A tryptophan on one of the target's helices was the landmark of this site. Valines, a threonine and a tyrosine continued the surface beside it, and arginines and acidic residues lay around the rim. The target was an Imm70 family immunity protein from Actinomycetes, or possibly one domain of it.

Here is the target sequence: MLESTDGQRLLDLGGHELTHSILSIVTVHLQSLLPQVPLAVQFLRFGTCAASDAQETARQLNLVRDALAQVSPEDAIWDLNDRTVLPPWTGNLSPIVTSCANLYTTSDGRDLLWELVVLLTYASVVETSVRVID

And here is the starting design, a helical minibinder of 83 residues: SREEIFLKMFKLLLENFMASLAGRDLSEEEFEEELDEFEERFERYPERFEGSSRFRRRLRRRLRRWFPSLRSAFLAFRRSSRR

Backbone model:
């Protein structure tokens, strides 16, 4: 679960598996994007972001989201470290999903990448950081 | 205030959305789908604020007044940029 450190906003991802999967896709299919998005990578990997980095991290996450829109949901990678582990939606992909950009959802069913950008934008506006809880 | 935070967030989210669209080669239909999705997400955003139902209703009413003119401006800008 991610939170703004003022305690006002929480985002339940169910763990780090989804953000790890996003990084796996970027690393394998979108490698040329990596030099442009170092703050987004750090955020997706560790779940932390200082207040001063929050706006730029949100901008870089939008670059990641735009690039993921070019990747078919069938090309999603669950775990770069073990490519034999398939995504949990394998064989049961929602027809609403059109790319890896809208493939991921929060625990309460909202668009994960949008909600991460919203959380970081909030942190930027109120000058608070983001951290992992649990 | 919460309304001030919301308006600052709206400005930053809109700027990021515009920057995203400027870097993409979208058909007119794809562009309209992105606008509709952005408007839908943002019109539902006031329900995520912790606060009174009166506060959330004020924010939703303000967005409903603004989004039609913002949408029209985006479509006019995009059409001009495409030719």
């Amino acid at each position: 679960m991610l939170e703004s450190t003022d305690g006002q906003r929480l985002l339940d991802l169910g763990g780090h598996e989804l953000t790890h999967s996003i990084l796996s896709i970027v690393t394998v299919h979108l490698q040329s994007l990596l030099p442009q998005v170092p703050l987004a990578v750090q955020f997706l990997r560790f779940g932390t972001c200082a207040a001063s980095d929050a706006q730029e991290t949100a901008r870089q996450l939008n670059l990641v989201r735009d690039a993921l829109a070019q990747v078919s949901p069938e090309d999603a990678i669950w775990d770069l470290n073990d490519r034999t582990v398939l995504p949990p939606w394998t064989g049961n992909l929602s027809p609403i999903v059109t790319s890896c950009a809208n493939l991921y959802t929060t625990s309460d069913g909202r668009d994960l990448l949008w909600e991460l950008v919203v959380l970081l934008t909030y942190a930027s506006v109120v000058e608070t950081s983001v951290r992992v809880i649990d | 205030s919460r309304e001030e935070i919301f308006l600052k967030m709206f400005k930053l989210l809109l700027e990021n959305f515009m920057a995203s669209l400027a870097g993409r080669d979208l058909s007119e239909e794809e562009f309209e789908e992105e606008l509709d999705e952005f408007e839908e997400r943002f019109e539902r955003y006031p329900e995520r604020f912790e606060g009174s139902s009166r506060f959330r209703r004020r924010l939703r009413r303000r967005l409903r007044r603004w989004f039609p003119s913002l949408r029209s401006a985006f479509l006019a800008f995009r059409r001009s940029s495409r030719r």

Every structure here was computed, and every verdict on binding was inferred from those models, with nothing measured.

At the outset, the binder's first helix laid I5, K8, M9, L12 and L13 along the target's stretch from W114 to V126, while S20 and R24 reached target D66. Its second helix gathered F38, R41 and F42 around W114 and extended Y45 and R48 toward the target's R9, R110 and E115. Each mutant was built on the best design so far, which I'll call the parent, and mutations always refer to the binder.

For the L13M mutant, predicted affinity stayed level with the parent's. Methionine lay against the target's W114, V118 and T121 just as leucine had, so one sizeable hydrophobic side chain apparently stood in for another. Leucine was kept.

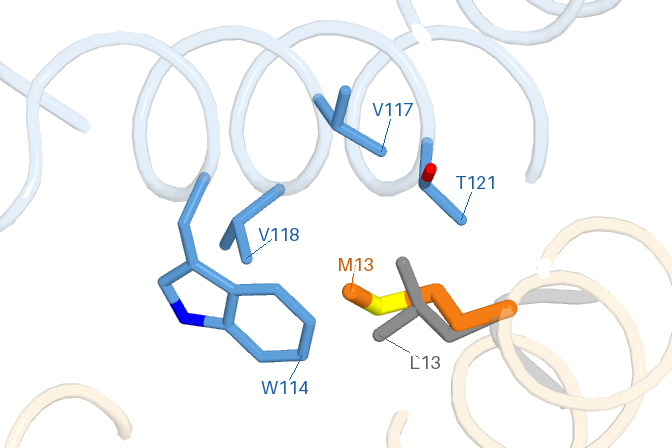
L13M beside target W114, V117, V118 and T121, with the old side chain gray, the new one orange and target residues blue. The close-ups each come from a single predicted structure, whose polar contacts are dashed; the text follows the consensus of the predictions, so the two can differ.

With I5A/L12V, modelled affinity fell sharply, and no reliable complex emerged. I5 had rested on the target's Y122, V125 and V126, and L12 on T121. Shortening both probably stripped away hydrophobic cover, although this pair could not tell us which mattered more.

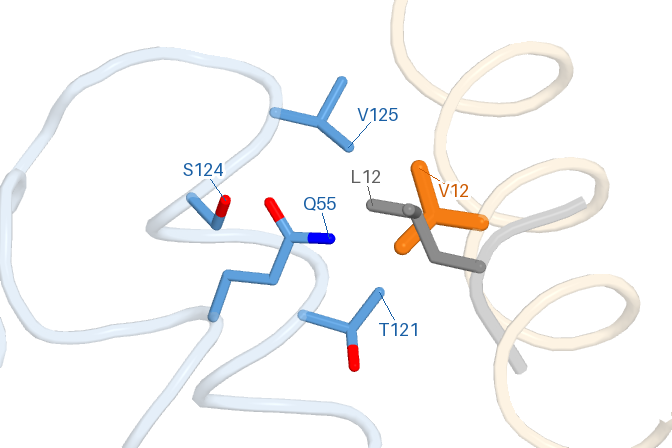
L12V near target Q55, T121, S124 and V125.

Next came K8I/L13A, and predicted binding deteriorated severely. The binder could no longer be placed with confidence. K8 had leaned on target V125, and alanine at 13 was presumably too short to span W114, V118 and T121, but either mutation could have contributed.

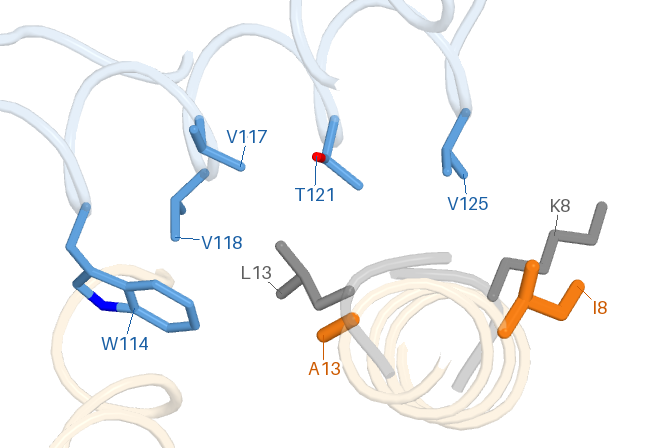
K8I/L13A overlaid on the earlier design's pose, with target W114, V118, T121 and V125.

The short version for F49H was likely better binding. Phenylalanine had only grazed target R9, whereas histidine settled against it and hydrogen-bonded to target E115. A polar ring plausibly suited this charged edge better. Elsewhere, binder E34 formed a salt bridge with target R65, and F38 slipped off W114. This mutant became the parent.

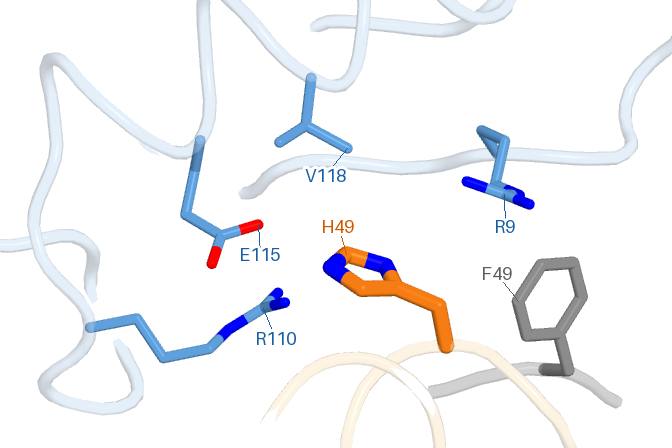
F49H among target R9, R110, E115 and V118.

L13Q meant a probable large impairment, with no dependable pose. In this parent, leucine had touched the target's W114 and T121. Glutamine is roughly as long as methionine, which had been tolerated, so the likely trouble was a polar amide on a largely nonpolar patch.

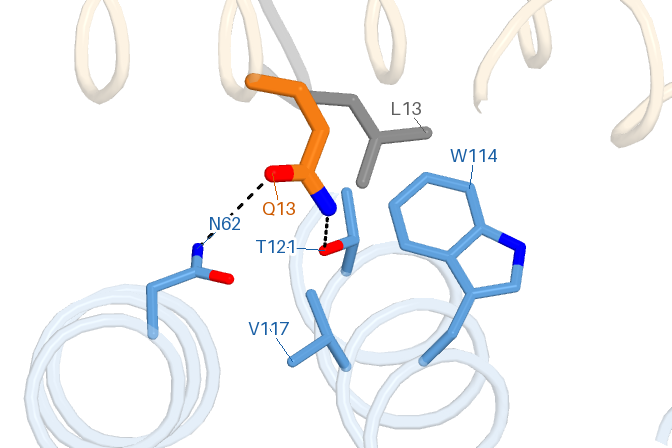
L13Q with target N62, W114, V117 and T121.

According to the prediction, N16L/A19E bound better than the parent. Asparagine at 16 had touched target R59, and leucine reached A58 as well. Alanine at 19 had made no lasting contact, while glutamate lay along R59 and formed a salt bridge with it. Binder E37 lost its bridge to target R65. Extra nonpolar contact, charge pairing or both may have helped, and both mutations were carried forward.

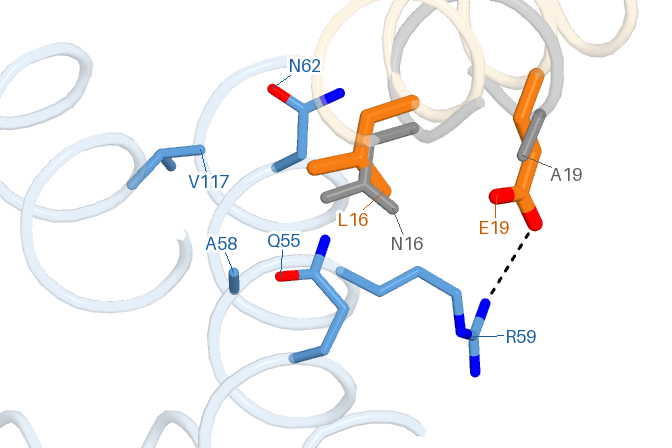
N16L/A19E near target Q55, A58, R59 and N62.

For R54A, computed affinity held steady. This position, on the binder's third helix, had no stable contact with the target as either arginine or alanine, and the parent stood.

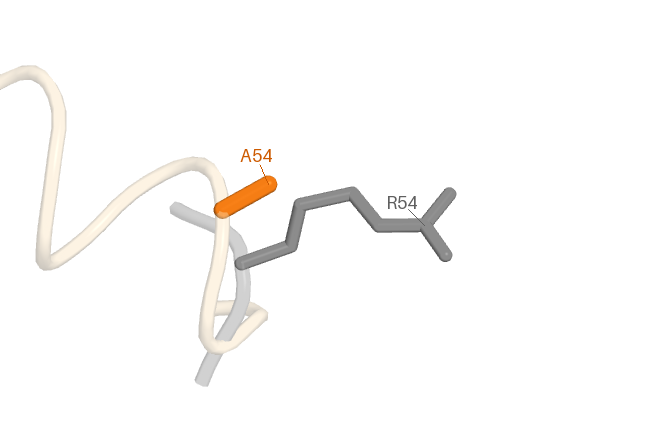
R54A, with no target residue near enough to draw.

With L12G/L13E, expected affinity dropped steeply. L12 had covered the target's Q55 and T121, but glycine hardly reached T121. Glutamate at 13 still touched W114 and T121, even hydrogen-bonding to the threonine, while binder R24 left target D66. One hydrogen bond probably could not pay for a charge on this patch, and glycine may also have loosened the helix.

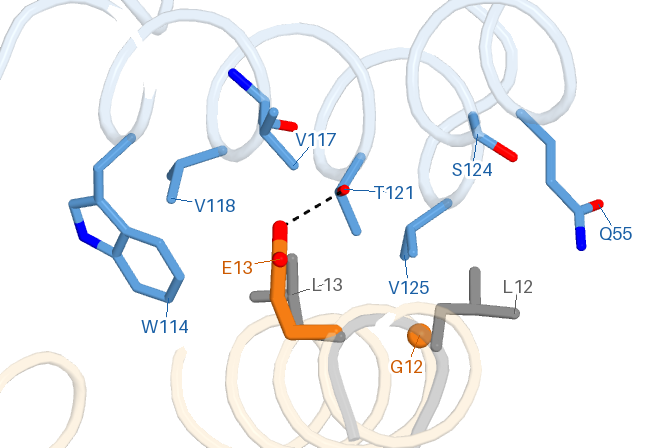
L12G/L13E facing target Q55, W114, V118, T121 and V125.

Then came P46V/S52D, and predicted binding improved greatly. Neither position held a steady contact with the target, before or after. Elsewhere, binder L13 shifted from W114 to V118, F38 returned to W114, and S20 gained a hydrogen bond to target N62. The E19 salt bridge to R59 was lost, as was R24's contact with D66.

Those shifts did not clearly explain so large a gain. Proline lacks the backbone NH that a helix uses for hydrogen bonding, so replacing it may have steadied the second helix, but D52 in the following loop could also have contributed. The pair went forward as the new parent.

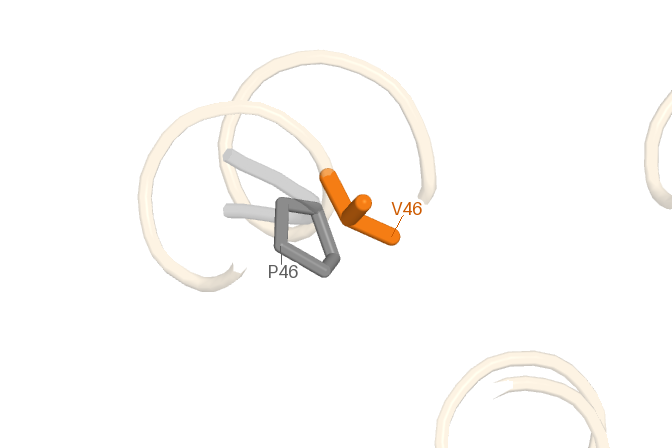
P46V, with no target residue within drawing range.

The verdict on F6Y was likely no change in binding. Phenylalanine had just brushed target R9, and the tyrosine made a hydrogen bond to it. That bond may have done little more than replace one to water, and it was not adopted.

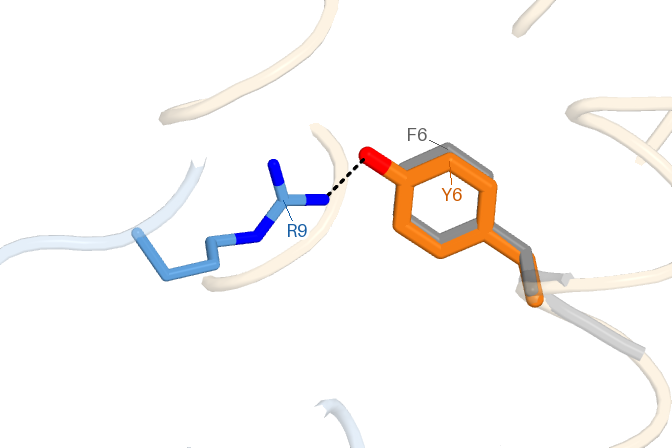
F6Y beside target R9.

L12A/E29A was a probable wash. Alanine at 12 kept only faint contact with the target's Q55 and T121, and position 29 had no steady partner either way. So this parent seemed able to spare the leucine. That cast suspicion on I5A in the earlier I5A/L12V mutant, though both the parent and the replacement at 12 differed.

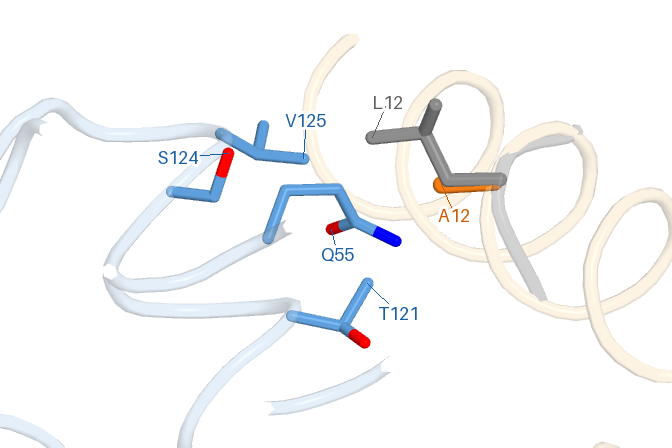
L12A near target Q55, T121, S124 and V125.

R48L/H49Y was predicted to bind about as well as the parent. Leucine stayed against target R110, giving up the arginine's salt bridge to E115 but also ending its close approach to R110's positive charge. Those effects may have cancelled. Tyrosine lay on target R9 like the histidine, which in this parent no longer bonded to E115. Neither mutation was kept.

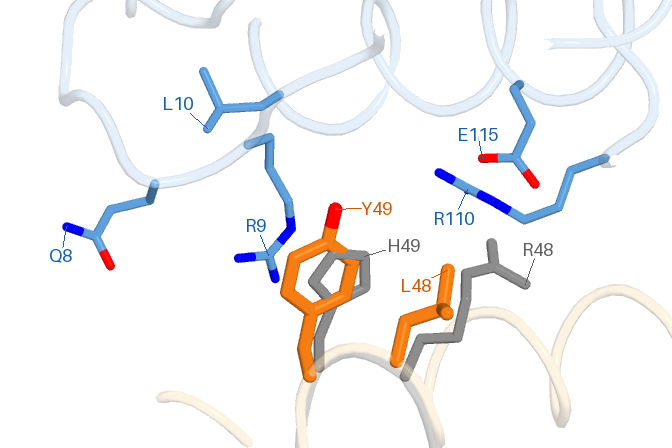
R48L/H49Y with target R9, R110 and E115.

For F6L/H49Q, modelled affinity again stayed level, and the parent remained. Position 6 lost its slight touch on target R9, while glutamine at 49 both rested on that arginine and hydrogen-bonded to it. Binder L16 also picked up contact with target N62. A ring at 49 seemed dispensable.

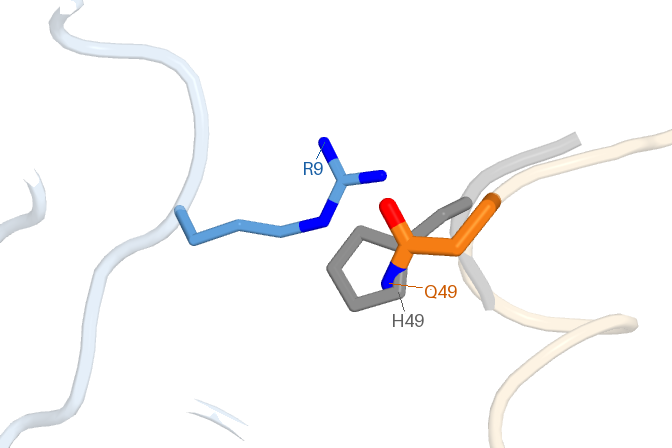
H49Q beside target R9.

With H49Q/S80R, predicted affinity stayed where it was, so neither was adopted. Glutamine again lay against target R9, this time without the hydrogen bond, suggesting that the bond counted for little. Position 80, on the third helix, made no sustained contact as serine or arginine.

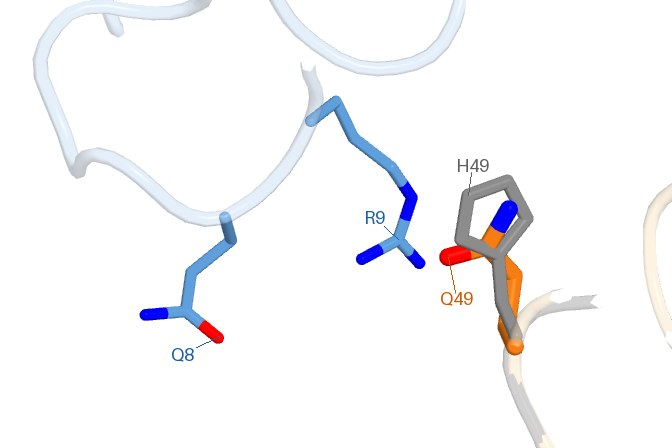
H49Q near target Q8 and R9.

Under L13E/R41W, computed binding deteriorated drastically, leaving no trustworthy pose. L13 had sat on the target's V118 and T121, and R41 on W114, close to the like-charged R65. Removing that possible repulsion did not rescue the mutant. Given L13Q, the glutamate was the natural suspect, but the tryptophan's own effect remained unknown.

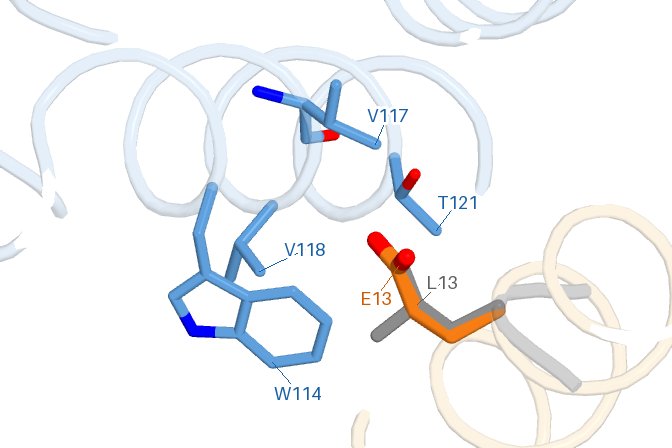
L13E superimposed on the earlier design's pose, with target W114, V117, V118 and T121.

The short version for F38L/F42A was likely much worse binding. F38 had pressed on target W114 and F42 had skimmed it, and neither replacement held on. Binder L13 and F17 now met the tryptophan, and M9 met target R9. Meanwhile S20 lost its bond to N62, and Y45 lost both its bond to R9 and its contact with V118. The two rings may have braced the binder's helices as well as covering W114.

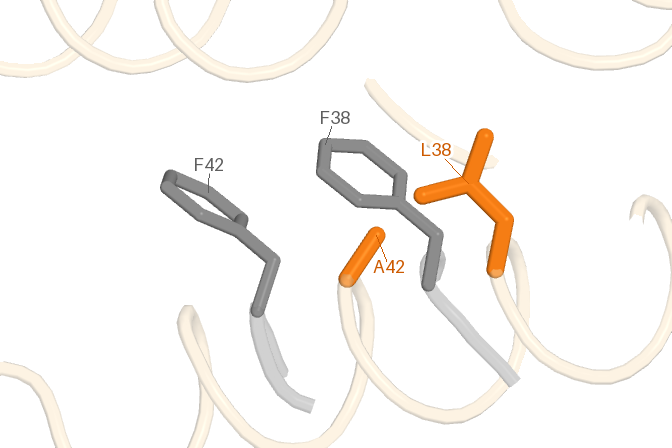
F38L/F42A, with the old binder laid onto the new pose and no target residue close enough to draw.

L13M/S20T came out as a probable wash and was not kept. Methionine added target W114 to leucine's contacts with V118 and T121. Threonine touched target D66 but lost serine's hydrogen bonds to N62 and D66, while binder E19 and R24 regained salt bridges to R59 and D66. Gains and losses may simply have balanced.

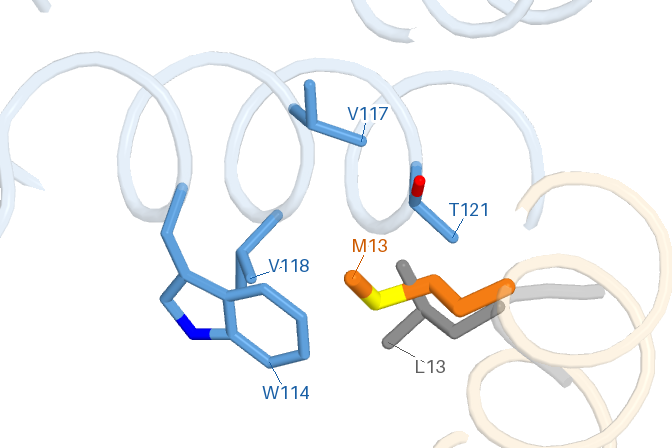
L13M against target W114, V117, V118 and T121.

The best design overall therefore carried N16L/A19E/P46V/F49H/S52D. It had a confidently modelled interface and was predicted to bind far better than the starting design.

Here is its sequence: SREEIFLKMFKLLLELFMESLAGRDLSEEEFEEELDEFEERFERYVERHEGDSRFRRRLRRRLRRWFPSLRSAFLAFRRSSRR

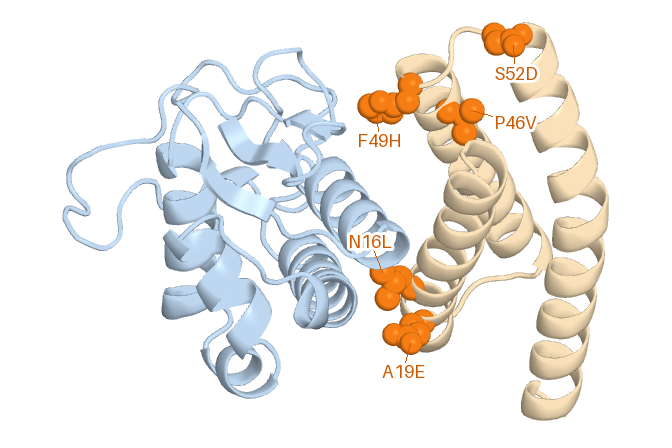
The whole final complex, with the target pale blue, the binder pale orange and side chains that differ from the start as orange spheres.

So what did this target want? The predictions favored a hydrophobic stripe on the binder's first helix, with I5 and M9 over the target's Y122 and V125, and leucine or methionine at 13 over V118 and T121. Position 13 gave the clearest lesson, since glutamine alone was very damaging there, and every mutant with alanine or glutamate there fared badly too. Position 12 tolerated alanine in a later parent. Farther along, the models favored L16 on target A58 and R59, introduced together with E19. S20 bonded to N62 and D66, although threonine could replace it alongside L13M.

On the second helix, the predictions favored keeping the aromatic pair F38 and F42 by target W114, with Y45 reaching R9 and V118. At 49, histidine beat phenylalanine, and mutants with tyrosine or glutamine did about as well as histidine, which suggested a side chain with some polarity beside R9. Away from the contact surface, V46 with D52 was strongly preferred to proline with serine. The things to avoid were polarity or charge at 13, shrinking I5 and L12 together, and trimming both rings by the tryptophan, while extra hydrogen bonds to target R9 brought no clear predicted gain.